A lone tryptophan sits among the helices that form this site on the Spo0A C-terminal domain-containing protein of Ruminococcus sp., the target of a 124-residue nanobody. All structures and binding outcomes described here were predicted by computation, and none came from an assay.

Target sequence, possibly one domain of the protein: MKNIIKEAAKQNNVSVKEVHREIGAAIDEGMKCTDPYAIEFWKQFGGKKPTVEQFLKALSACVSSEISKA

Starting nanobody: QVQLQESGGGLVQAGGSLRLSCTVSGRTLSAYAIGWFRQAAGKGREFVAAMISHTGVAYHTDSVKGRFTISKDSAKNTMYLQMNSLKPEDTAVYYCAHGNPLVFPGRPESYDNWGQGTQVTVSS

Numbering runs sequentially along each chain, without an antibody scheme. The tryptophan, the target's Trp42, lay against the nanobody's CDR2, while CDR1 met the target's Glu66 and CDR3 reached from Ala8 to Val63. Each mutant was compared with its parent, the best design up to that point. Mutations always refer to the nanobody.

## Thr55→Arg

When the Thr55→Arg mutant was assessed, it was predicted to bind less strongly than the parent. In CDR2, Thr55 had rested against the target's Phe41 and made a backbone hydrogen bond to Trp42. The mutant could not be placed reliably, perhaps because a long, charged side chain suited this aromatic patch poorly.

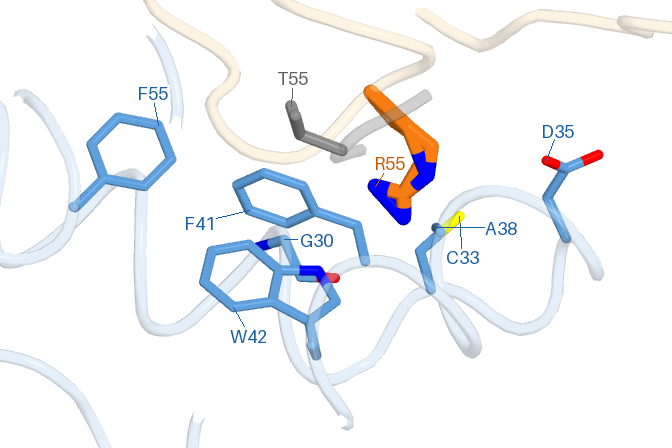
Thr55→Arg, laid onto the parent's pose near the target's Phe41 and Trp42, with the old side chain gray, the new one orange and target residues blue. Only one of the repeated predictions is pictured each time, with dashes for its possible hydrogen bonds; a bond that most other predictions lack is treated as absent in the text.

## Thr55→Gly

Thr55→Gly rendered the nanobody a weaker binder in the model, and its position on the target was uncertain. Glycine leaves no side chain to meet the target's Phe41 and makes a loop more flexible. Together with the arginine result, this suggested a need for a compact side chain.

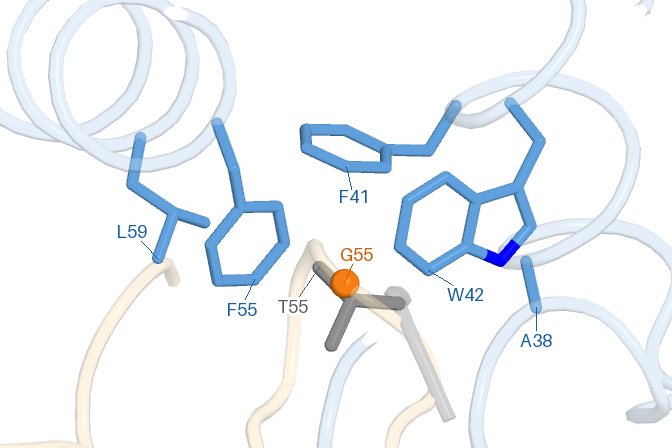
Thr55→Gly beside the target's Ala38, Phe41 and Trp42.

## Tyr59→Ser

Predicted affinity went down for Tyr59→Ser. This CDR2 tyrosine had covered the target's Ile23 and Ala26. No dependable pose emerged, but serine, which keeps a hydroxyl and loses the ring, was probably too short to cover those nonpolar residues.

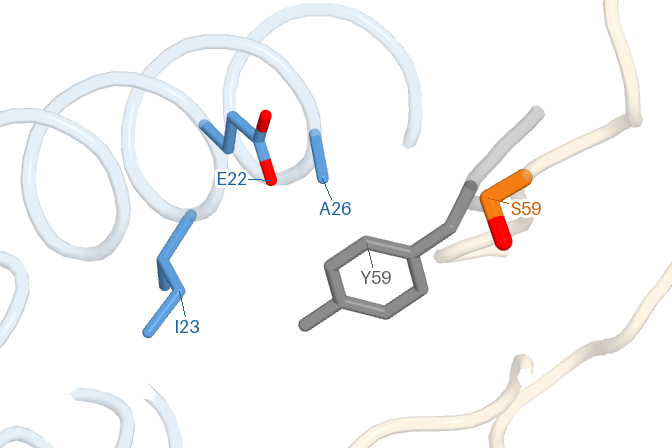
Tyr59→Ser near the target's Glu22, Ile23 and Ala26.

## Tyr59→Ile

With Tyr59→Ile, computed binding fell, again without a clear pose. Isoleucine is hydrophobic, like the target's Ile23 and Ala26, so nonpolar character alone seemed insufficient. The reach and flat face of the tyrosine ring may have mattered too.

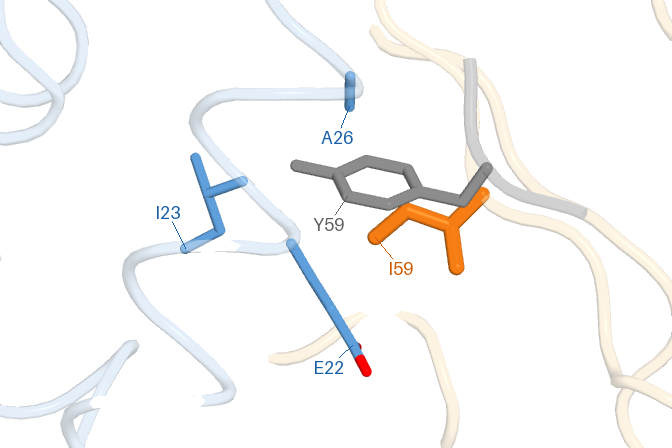
Tyr59→Ile with the target's Ile23 and Ala26.

## Leu29→Arg

After Leu29→Arg, the nanobody was expected to bind more loosely. Leu29 in CDR1 had leaned on the target's Glu66. Arginine might have paired with that acid, but no trustworthy complex was obtained. A nearby opposite charge apparently could not replace the leucine's fit.

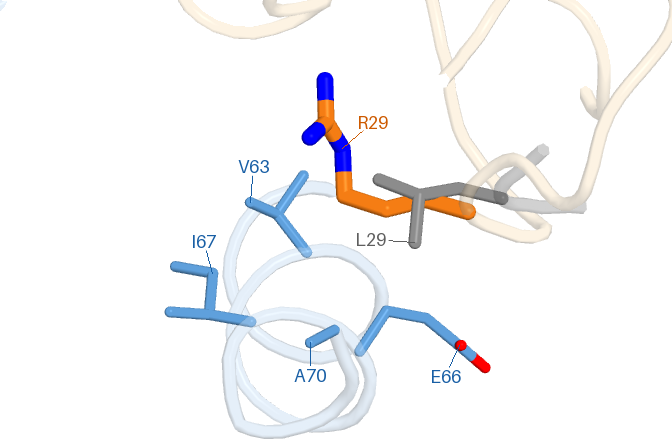
Leu29→Arg near the target's Val63, Glu66 and Ile67.

## Ala31→Thr

The Ala31→Thr mutant was predicted to bind more strongly, and it became the parent. Ala31 in CDR1 had only grazed the target's Leu59, Cys62 and Val63. Threonine packed against Val63 and hydrogen-bonded to Glu66; its methyl and hydroxyl groups plausibly suited this boundary between nonpolar and charged surface.

Elsewhere, the nanobody's Ser30 gained a backbone hydrogen bond to Glu66 and its Phe104 reached the target's Val19, while its Pro101 eased away from Val63.

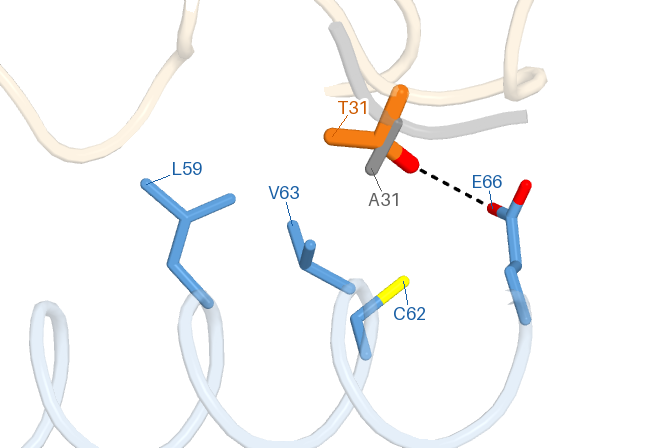
Ala31→Thr among the target's Leu59, Cys62, Val63 and Glu66.

## Leu102→Ser

Leu102→Ser left modelled binding about the same and was not kept. The CDR3 leucine had lain against the target's Leu59 and Ser60, whereas serine just brushed Ile4 and Ser60. The nanobody's Thr31 also lost its contacts with Val63 and Glu66. Compensation may have come from its Leu29 and Pro101 settling onto Val63, and its Ile52 onto the target's Phe55.

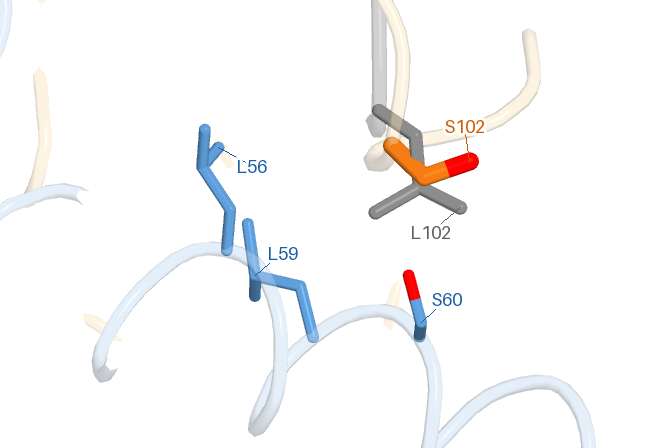
Leu102→Ser near the target's Leu56, Leu59 and Ser60.

## Tyr59→Lys

Predicted affinity dropped for Tyr59→Lys. The target's Glu22 offered a possible charge partner nearby, but the mutant had no well-defined pose. Like serine and isoleucine, lysine lacks the ring that had covered the target's Ile23 and Ala26, the likely common problem.

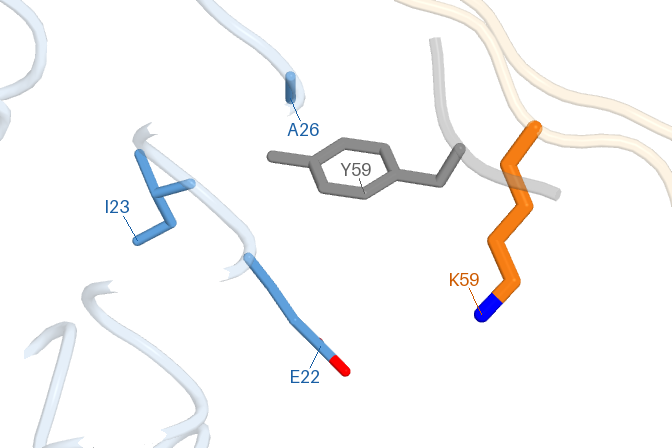
Tyr59→Lys beside the target's Glu22, Ile23 and Ala26.

## Phe104→Gln

With Phe104→Gln, computed binding fell sharply. This CDR3 phenylalanine had nestled among the target's Ala8, Asn12, Val19 and Ile23. The mutant's placement was unreliable, but a flexible, polar amide would be a poor substitute for a ring in such mostly nonpolar surroundings.

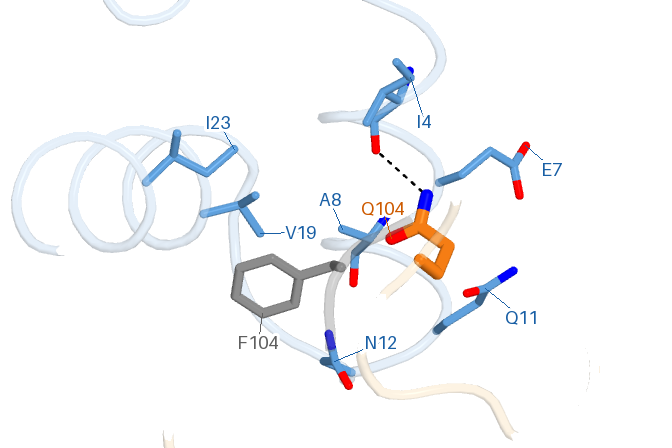
Phe104→Gln among the target's Ala8, Asn12, Val19 and Ile23.

## Leu102→Arg

After Leu102→Arg, the nanobody was expected to hold the target more loosely, and no convincing pose was found. Since serine had been tolerated, losing leucine's packing against the target's Leu59 and Ser60 was unlikely to be the whole explanation. Arginine's length or charge was the more probable obstacle.

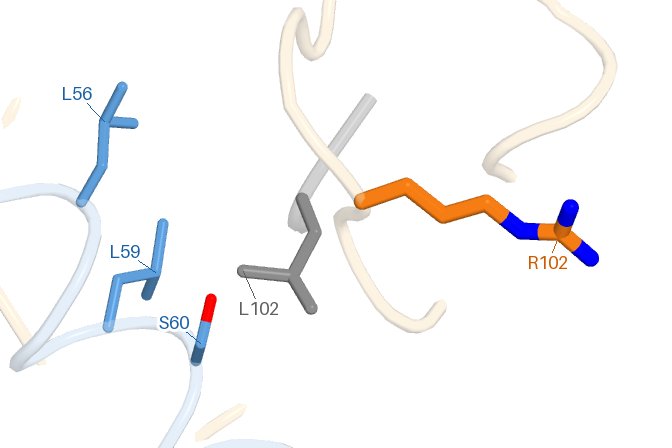
Leu102→Arg with the target's Leu56, Leu59 and Ser60.

## Ser30→His

The Ser30→His mutant was predicted to bind far more strongly and became the parent, retaining Thr31. Ser30 in CDR1 had hydrogen-bonded to the target's Glu66 through both side chain and backbone. Histidine kept the backbone bond and gave up the other, packing instead against the target's Tyr37. Contact between the two rings seemed worth much more than the lost hydrogen bond.

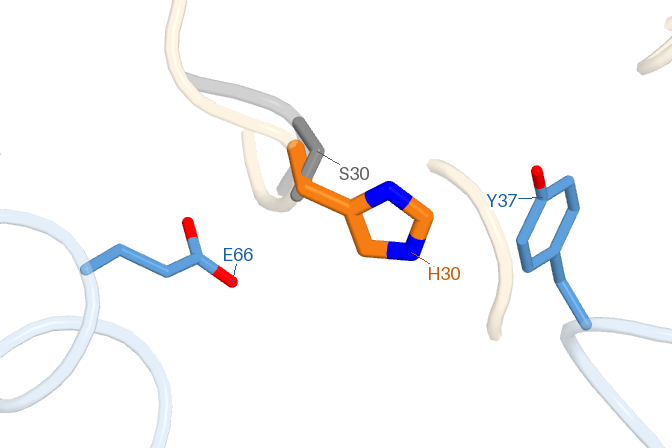
Ser30→His with the target's Tyr37 and Glu66.

## Phe104→Arg

Phe104→Arg rendered the nanobody a much weaker binder in the model. Arginine stayed against the target's Asn12 and formed a salt bridge with Glu22, but abandoned phenylalanine's packing on Ala8, Val19 and Ile23. The pose shifted, and the nanobody's framework residue Ser74 no longer rested on the target's Tyr37. As with glutamine, polar chemistry apparently could not repay the lost hydrophobic contact.

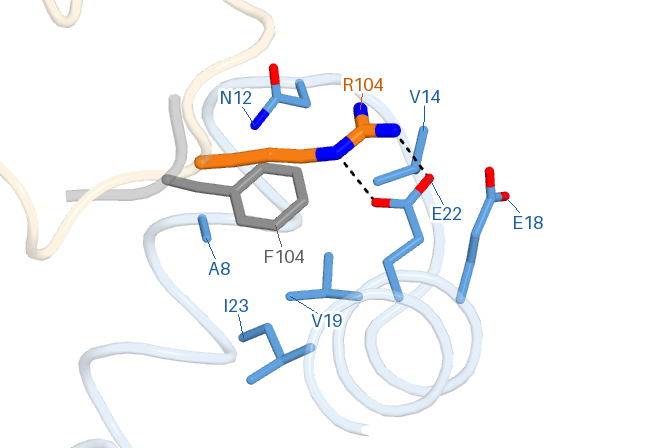
Phe104→Arg near the target's Ala8, Asn12, Val19, Glu22 and Ile23.

## Pro101→Arg

Predicted affinity went down steeply for Pro101→Arg, which could not be positioned with confidence. This CDR3 proline had only skimmed the target's Leu59 and Val63, so direct contacts did not explain the loss. Proline restricts the backbone and may have held the loop in shape.

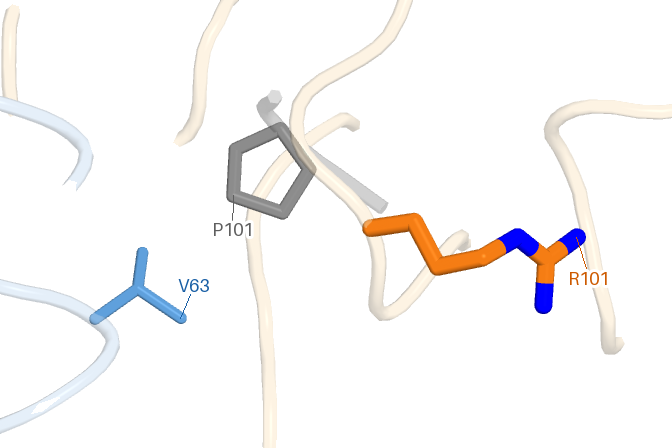
Pro101→Arg, laid onto the parent's pose, beside the target's Val63.

## Ile52→Trp

With Ile52→Trp, computed binding fell greatly. Ile52 in CDR2 had sat against the target's Leu59, close to Phe55. Tryptophan is also hydrophobic but much bulkier, and it may have crowded this spot, although the mutant gave no reliable pose in which to check.

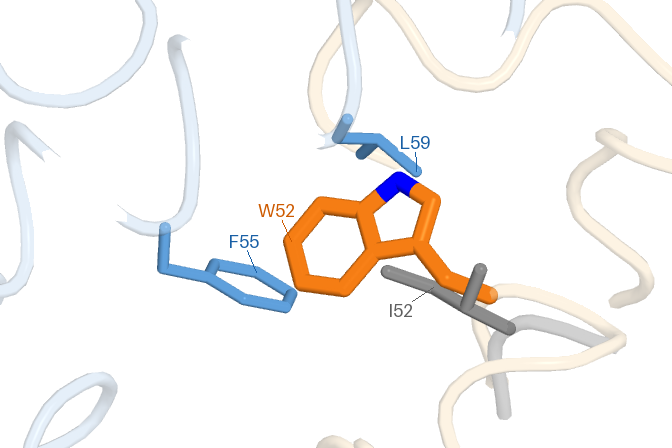
Ile52→Trp beside the target's Phe55 and Leu59.

## Gly106→Lys

After Gly106→Lys, the nanobody was expected to bind more tightly, and this mutant became the parent. The CDR3 glycine had made only glancing contact with the target's Asn12. Lysine reached Glu22 to form a salt bridge, and the nanobody's Ile52 regained packing on the target's Phe55. Arginine at position 104 had met the same acid, but lysine did so without sacrificing the phenylalanine, which probably explained the difference.

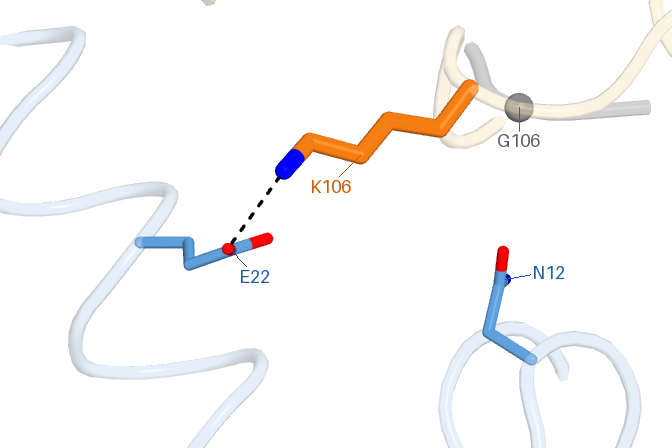
Gly106→Lys with the target's Asn12 and Glu22.

## Pro101→Glu

The Pro101→Glu mutant was predicted to bind far less strongly than the parent. The pose shifted, leaving glutamate loosely beside the target's Ala8, Gln11 and Asn12, where proline had been near Leu59 and Val63.

In CDR1, His30 traded the target's Tyr37 for Ile67, Leu29 lost Glu66 and Ile67, and Tyr32 came against the target's Leu59 and Ser60. With both charges unfavorable at position 101, loss of proline's rigidity was a plausible shared cause.

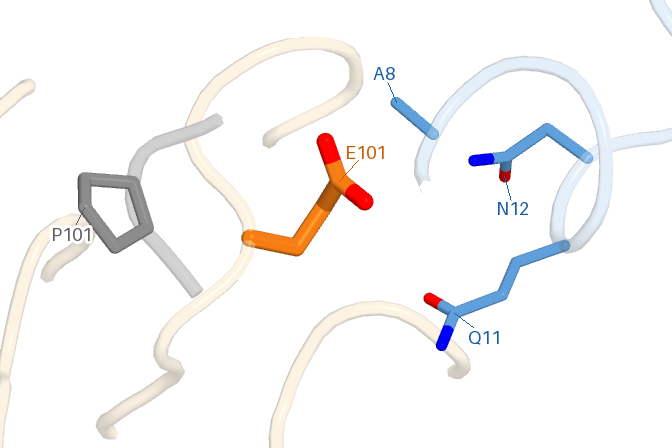
Pro101→Glu, with the parent laid onto the new pose, near the target's Ala8, Gln11 and Asn12.

## What the target wants from a binder

The best design combined Ala31→Thr, Ser30→His and Gly106→Lys. Its interface was modelled with confidence, and it was predicted to bind far better than the starting nanobody.

Final nanobody: QVQLQESGGGLVQAGGSLRLSCTVSGRTLHTYAIGWFRQAAGKGREFVAAMISHTGVAYHTDSVKGRFTISKDSAKNTMYLQMNSLKPEDTAVYYCAHGNPLVFPKRPESYDNWGQGTQVTVSS

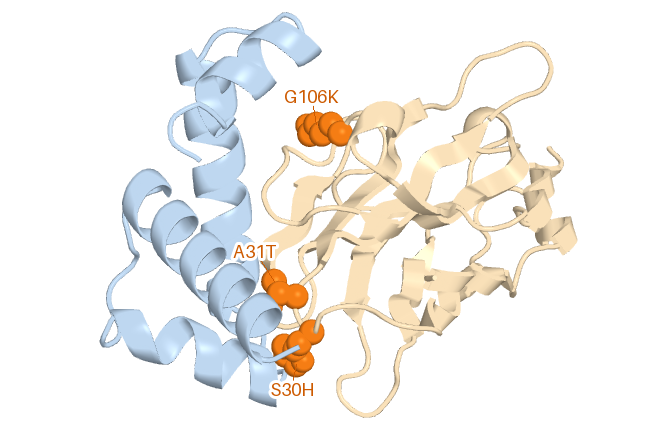
The final complex, with the target pale blue, the nanobody pale orange and the side chains that differ from the start as orange spheres.

The predictions favored a binder that covered the target's nonpolar surface with closely fitting side chains. In CDR3, that meant an aromatic Phe104 against Ala8, Val19 and Ile23, supported by a rigid Pro101. In CDR2, it meant the ring of Tyr59 over Ile23 and Ala26, a moderately sized Ile52 against Phe55 and Leu59, and a compact Thr55 beside Phe41 and Trp42.

Around that core, they favored a histidine ring at position 30 against the target's Tyr37, a threonine at 31 spanning Val63 and Glu66, and a lysine at 106 paired with Glu22. Leucine was preferred to arginine at 29, while 102 accepted leucine or serine but not arginine.

The predictions argued against removing the rings at 59 and 104, adding bulk at 52, putting glycine or arginine at 55, or replacing Pro101 with a charged residue. Charge was favored only where it added a contact without displacing existing packing.